Fitting a minibinder to a DUF2004 domain

A phenylalanine sits in a loop of the target, a DUF2004 domain-containing protein from Cyanobacteriota, at a site that also includes helices, strands and the end of the chain. The binder has 63 residues.

Target sequence: MTSTPNELARRTQVALEAIQDSTGTEAGKFGADLFVSHHLEEIDAAYWLERLGTGKPGSRQILGLLIPIFDSDQREDGDFETLDFTLPGDVSNYLLSVQFDDSGNVIAIYMES

Starting binder: SIREKMIELGIEYLEEAYEKGEIDEKTKNELIEYVKEEYAKEPQPSSKVLQKVEKEVKRLANQ

Predicted complex (target, then binder):
Amino acid sequence: MTSTPNELARRTQVALEAIQDSTGTEAGKFGADLFVSHHLEEIDAAYWLERLGTGKPGSRQILGLLIPIFDSDQREDGDFETLDFTLPGDVSNYLLSVQFDDSGNVIAIYMES
Amino acid sequence: SIREKMIELGIEYLEEAYEKGEIDEKTKNELIEYVKEEYAKEPQPSSKVLQKVEKEVKRLANQ
């Protein structure tokens, strides 16, 4: 049983925690770790220096910058099935997507272009 | 390109699964070909293809 605005907030927090917990594990190799490695190669060190205080950030620092992408369709309960995240500042064409089961548990984290 | 990176990751995963005895060489080669074929036809690649492959490897390893 979920209420729509509180469930979106809960799922956002759960997704960000799951993303952080996945890094360096088997669960992260096709998701969070791929997202991190790609963006370390493609984004100038100046971005990392400005946002994180280092030109060579770790995975957890980069993933800590993730912001959710919400649209108006999120107001429908079925639209909570997948939540998408990206880096701030319009520097990425990629998403880190988190998929949930019917109980609100994370079942997949993947990178999408 | 990210497409090339995703293919490379898929191949590395499948080689490791074979080395661990989770799949045989024929299955490894078939799944490598599947990864290449899926990414060749996708205009916007998604790492979900790799997760599908991972699920199939785990299913086969448990049969």
């Amino acid at each position: 049983m979920t209420s729509t605005p509180n469930e979106l907030a809960r799922r956002t927090q759960v997704a960000l925690e799951a993303i952080q917990d996945s890094t360096g594990t088997e669960a992260g190799k096709f998701g969070a770790d791929l997202f991190v490695s790609h963006h370390l190669e493609e984004i100038d060190a100046a971005y990392w220096l400005e946002r994180l205080g280092t030109g060579k950030p770790g995975s957890r620092q980069i993933l800590g910058l993730l912001i959710p992408i919400f649209d108006s369709d999120q107001r429908e309960d079925g639209d909570f099935e997948t939540l998408d995240f990206t880096l701030p500042g319009d520097v990425s064409n990629y998403l880190l997507s988190v998929q949930f089961d019917d109980s609100g548990n994370v079942i997949a984290i993947y990178m999408e272009s | 390109s990210i497409r090339e990176k995703m293919i490379e990751l898929g191949i590395e995963y499948l080689e490791e699964a074979y080395e661990k005895g989770e799949i045989d060489e024929k299955t490894k080669n078939e799944l490598i070909e599947y990864v290449k074929e899926e990414y060749a036809k996708e205009p916007q690649p998604s790492s979900k293809v790799l997760q599908k492959v991972e699920k199939e490897v785990k299913r086969l390893a448990n049969q």

That phenylalanine, target F30, is surrounded by Y13 from the binder's first helix and S47, L50, Q51 and E54 from its third. The first helix also meets target L34, H38, Y94 and M111, while the loop before the third helix lies against target S113.

All structures here are computed, and the effect of each change is inferred from a model's assessment of the interface, not measured. Each trial is compared with the parent sequence, the best design up to that point.

Trial 1. What does S47Q do at the start of the binder's third helix?

Result: The variant is predicted to bind far worse. Binder S47 rests against target F30 and hydrogen-bonds to the backbone of F30 and M111. With glutamine, the binder cannot be placed reliably, suggesting that a longer side chain does not fit so near the target backbone.

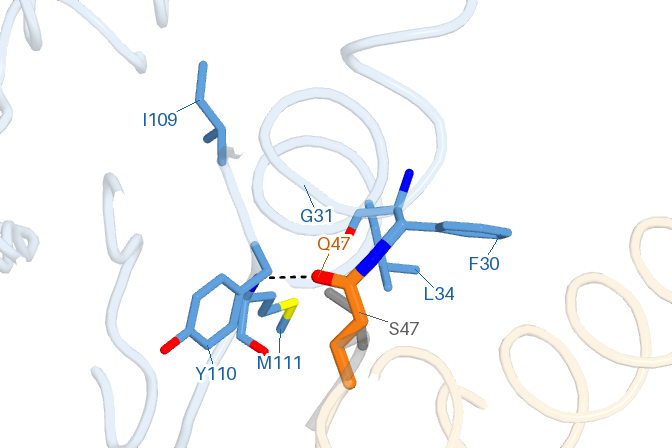
S47Q is shown with the old side chain gray, the new one orange, and target residues including F30 and M111 blue. Throughout, dashed lines are the polar contacts of just the one model drawn; some don't hold up in repeat predictions, and the text doesn't count them.

Trial 2. How do L9K in the first helix and Q44H in the loop fare together?

Result: Predicted binding is about the same, so the parent sequence stays. Binder L9 leans on target L34, which the lysine only grazes. Histidine keeps the loop's contact with target S113, and binder Q51 gains a hydrogen bond to the target F30 backbone.

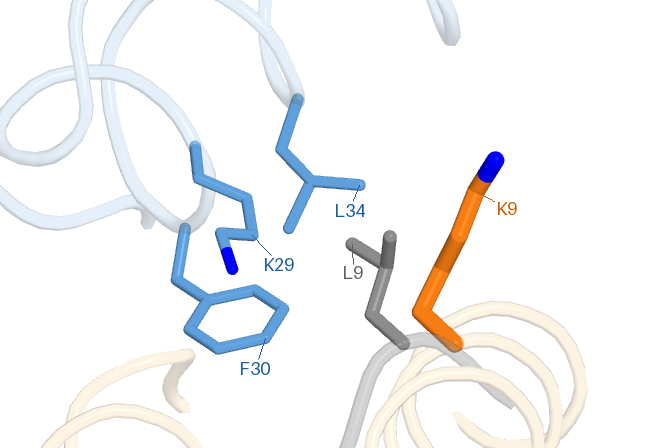
L9K appears beside target K29, F30 and L34.

Trial 3. What if Y13V and E54D shorten two side chains at once?

Result: The pair is predicted to bind worse. Both positions still touch target F30, and aspartate leaves a negative charge near target E26. Binder P45 loses its backbone-to-backbone hydrogen bond with target S113. Smaller side chains may cover the ring less well, but neither change is tested alone.

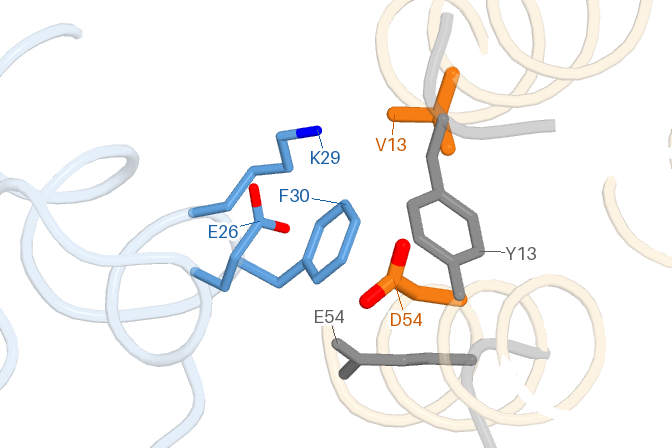
E54D and Y13V are drawn with target E26, K29 and F30.

Trial 4. What follows from M6Y in the first helix with Q44M in the loop?

Result: Predicted binding is far worse. Binder M6 lies against target L34 and M111, and Q44 against target S113, but the variant has no dependable placement. A rigid ring may not fit where methionine bends, though the loop change could also be responsible.

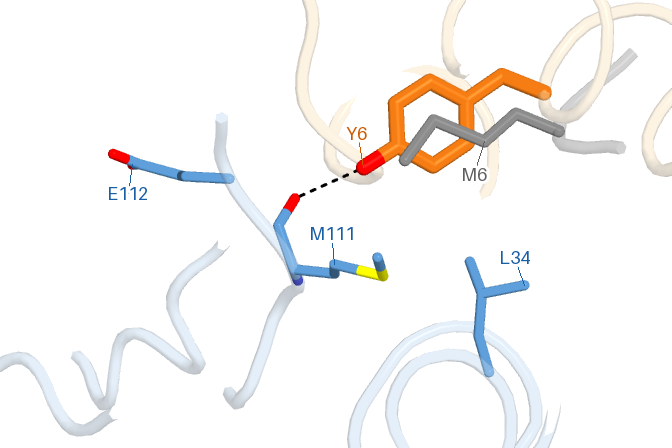
M6Y is shown near target L34, M111 and E112.

Trial 5. Does adding a methyl group to the loop with S46T matter?

Result: Predicted binding is essentially unchanged, and the change is not kept. Serine only brushes the target, whereas threonine contacts its E112 and S113. The binder shifts, gaining a salt bridge from its E16 to target K29 but losing the hydrogen bonds from its P45 to target S113. Gains and losses may cancel.

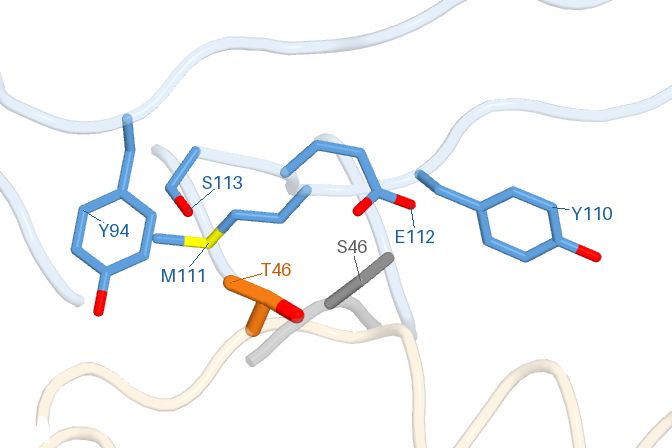
S46T appears with target Y110, E112 and S113.

Trial 6. What about S46M at the same position?

Result: This variant is predicted to bind far worse. Serine's faint contacts with target Y110, M111 and E112 do not explain the drop, and the new arrangement is uncertain. Perhaps the loop has room for threonine but not for a long side chain.

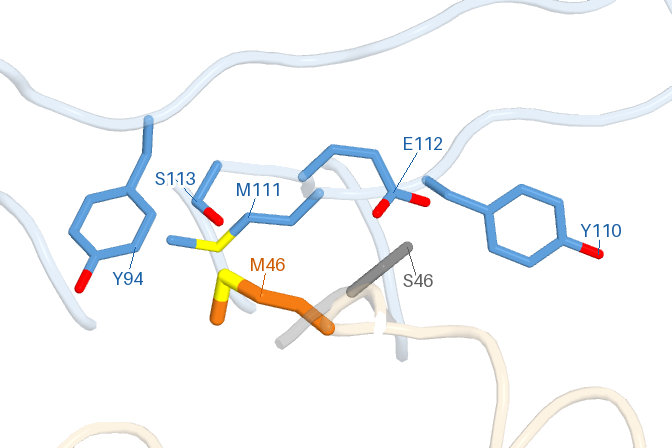
S46M is drawn beside target Y110, M111 and E112.

Trial 7. How does the third helix take L50M?

Result: Binding is predicted to be worse. Binder L50 presses against target F30, and with methionine no trustworthy complex emerges. Both are hydrophobic, so leucine's branched shape may be what matters.

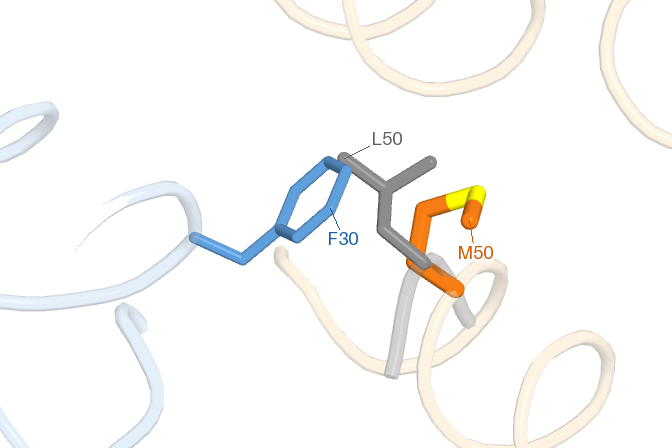
L50M is shown with target F30.

Trial 8. What is the effect of Q51D, one residue further along?

Result: The design is predicted to bind worse. Glutamine touches target F30 and hydrogen-bonds to the target I109 backbone, while aspartate hardly reaches either. Hydrogen bonds to target Q99 and S113 disappear too. Aspartate is shorter and cannot donate a hydrogen bond, which plausibly explains the loss.

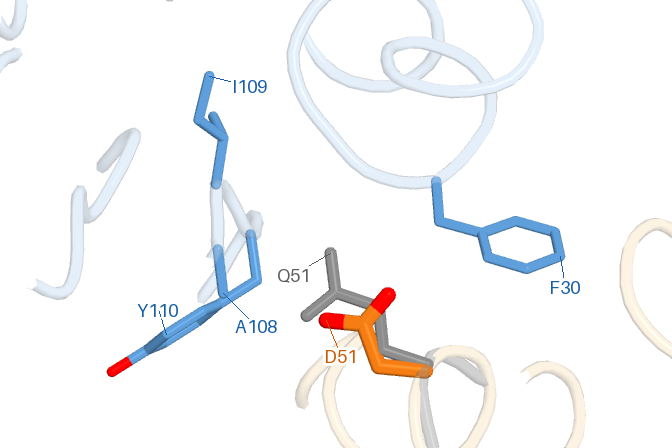
Q51D appears near target F30, I109 and Y110.

Trial 9. What happens when L50S puts a small polar residue in the third helix?

Result: Worse binding is predicted, and the binder's position becomes uncertain. Serine probably offers too little nonpolar surface to replace leucine against target F30.

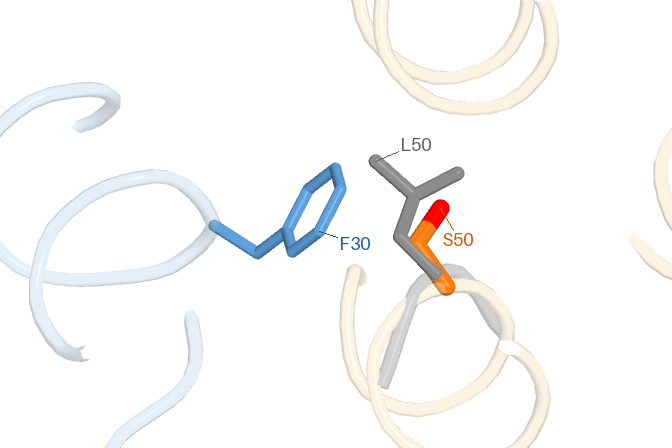
L50S is drawn next to target F30.

Trial 10. And an aromatic ring there, L50Y?

Result: It is predicted to bind worse. Tyrosine still meets target F30, but the binder shifts, its Y13 leaving F30 and its M6 leaving target M111. Taken together, the three replacements suggest that this spot favors leucine's particular size and shape.

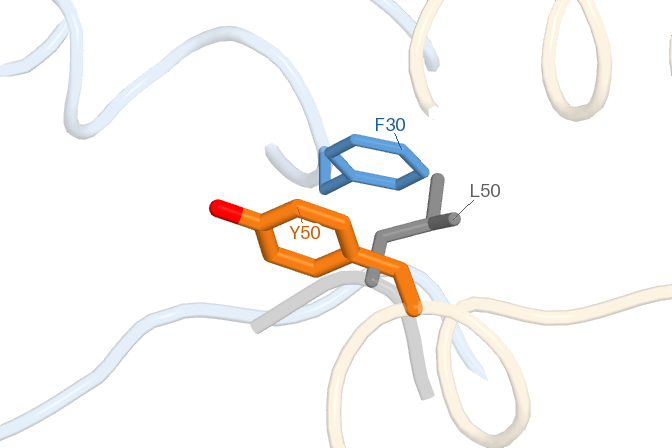
L50Y appears alongside target F30.

Trial 11. How does Y13F combine with S47M?

Result: The combination is predicted to bind worse. Both original residues touch target F30, and the variant cannot be positioned with confidence. Methionine lacks serine's hydroxyl for bonding to the target backbone, a likely cause given trial 1, although Y13F may contribute.

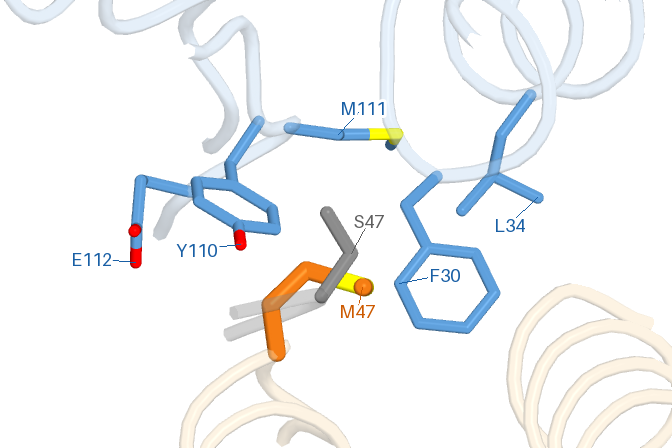
S47M is shown among target F30, L34 and M111.

Trial 12. What comes of altering two charges with K5E and E54Q?

Result: This design is predicted to bind better and becomes the parent sequence. Binder E54 sits near the similarly charged target E26, whereas glutamine hydrogen-bonds to that residue's backbone and still touches target F30. Binder E5 keeps a hydrogen bond to target H38 but trades a salt bridge with target E41 for a like-charge pairing. Relief of repulsion at position 54 therefore seems the likelier benefit, though neither change is isolated.

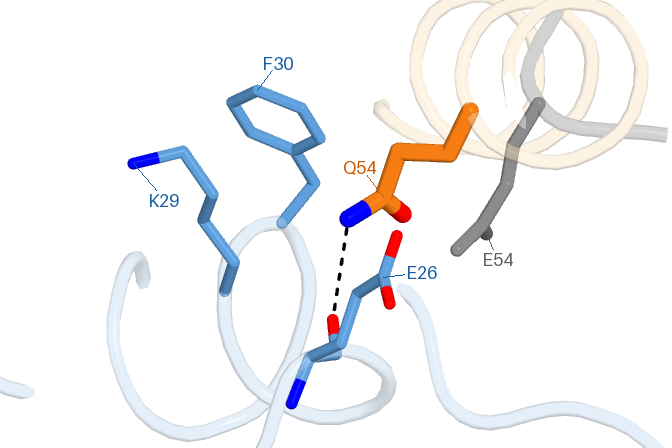
E54Q is drawn with target E26, K29 and F30.

Trial 13. What does K48M do in the third helix?

Result: Predicted binding holds steady, and lysine stays. Methionine loses the hydrogen bond to target Q99 but still lies along target Y110, suggesting that this bond is dispensable.

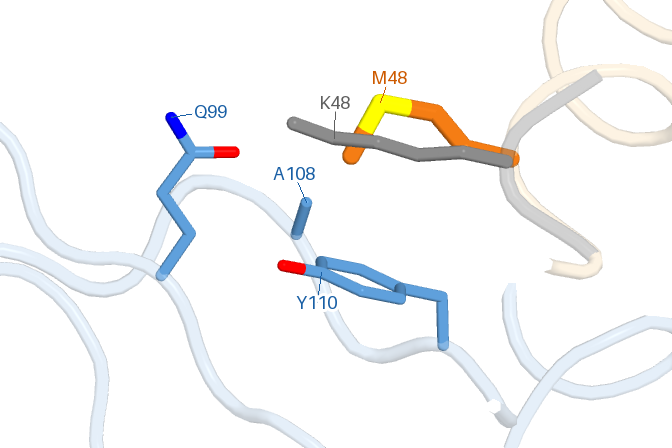
K48M appears beside target Q99 and Y110.

Trial 14. How do I2A, near the binder's N-terminus, and S47E perform?

Result: Far worse binding is predicted, with no reliable arrangement of the complex. Alanine trims a side chain that contacts target H38 and Y94, while glutamate brings bulk and charge where serine bonds to the target backbone. This fits the other position 47 trials, but I2A may share the blame.

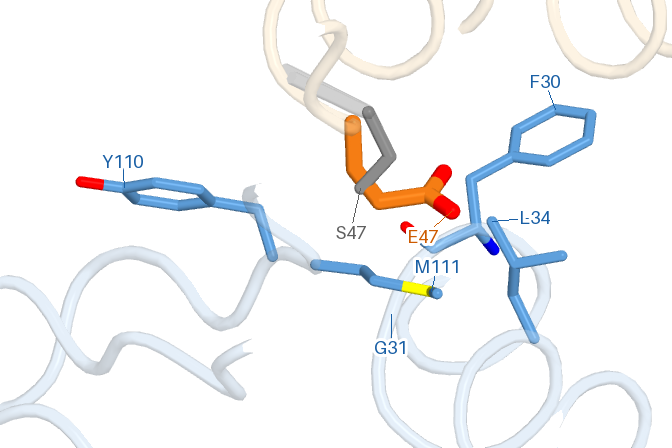
S47E, with the variant laid onto the earlier design's pose, is shown near target F30, G31 and M111.

Trial 15. What if L9Y places a ring on the first helix?

Result: The variant is predicted to bind better, and Y9 is carried forward. In the parent sequence, leucine only skims target F30 and L34. Tyrosine settles against L34 and hydrogen-bonds to target H38, while binder E5 switches from H38 to target Y94. A ring tipped with a hydroxyl seems to suit this partly nonpolar, partly polar patch.

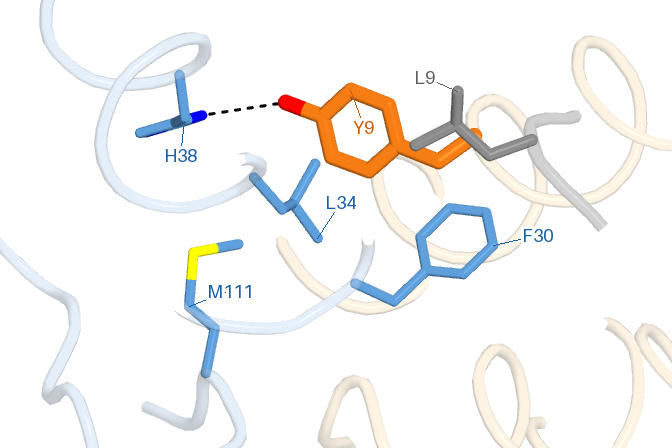
L9Y is drawn with target F30, L34 and H38.

Trial 16. What do E5M and K48R do together?

Result: They make predicted binding far worse. Arginine keeps lysine's contacts and adds a hydrogen bond to target Y110. Methionine gives up the bond to target Y94 and rests on target H38, which loses its bond to binder Y9. Disruption of this polar network may be the cause, but arginine cannot be cleared.

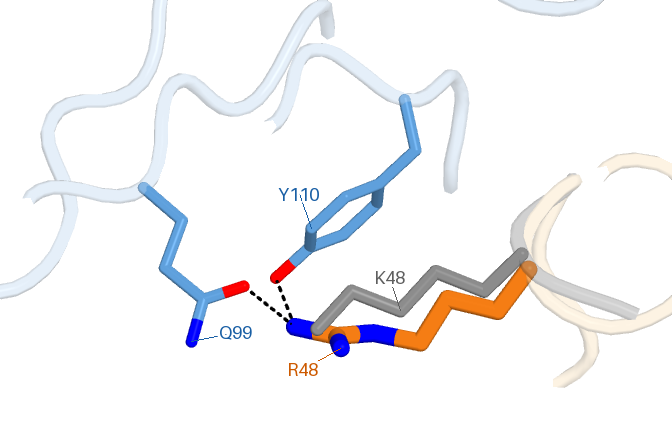
K48R appears with target Q99 and Y110.

Trial 17. What happens with I2P at the start of the first helix?

Result: The design is predicted to bind better, and the change is kept. Proline touches target Y94 and S113 just as isoleucine does. Binder P45 regains backbone hydrogen bonding with S113, although binder E5 now lies near the negative target E42. Proline is often comfortable in a helix's first turn, and its rigidity may help seat this end of the binder.

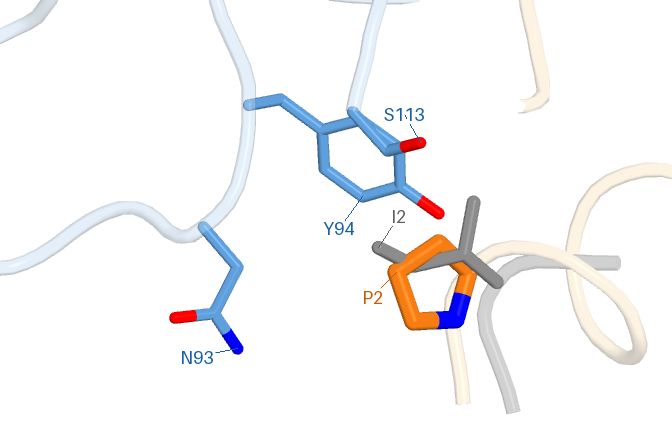
I2P is shown near target N93, Y94 and S113.

The best design carries I2P, K5E, L9Y and E54Q. It is predicted to bind far better than the starting binder, with a confidently modelled interface.

Final binder: SPREEMIEYGIEYLEEAYEKGEIDEKTKNELIEYVKEEYAKEPQPSSKVLQKVQKEVKRLANQ

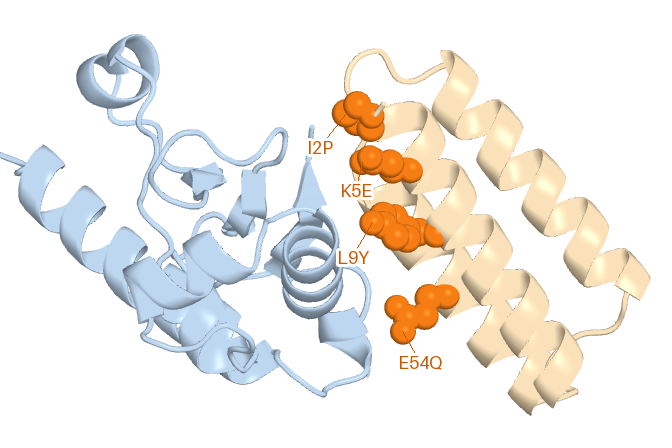
The whole final complex shows the target in pale blue, the binder in pale orange, and side chains that differ from the start as orange spheres.

The predictions favor a binder that encloses target F30 and hydrogen-bonds to the nearby backbone. On the third helix, that means a small serine at 47, leucine at 50, and glutamines at 51 and 54 to reach the backbone of target I109 and E26. On the first helix, they favor proline at 2 and tyrosine at 9, the latter spanning target L34 and H38. Binder E5, M6 and Y13 complete that face, though they are tested only in paired changes.

The predictions disfavor long side chains at binder positions 46 and 47, methionine, serine or tyrosine at 50, and aspartate at 51. Less certainly, they argue against a negative charge facing target E26 and a nonpolar residue at binder position 5.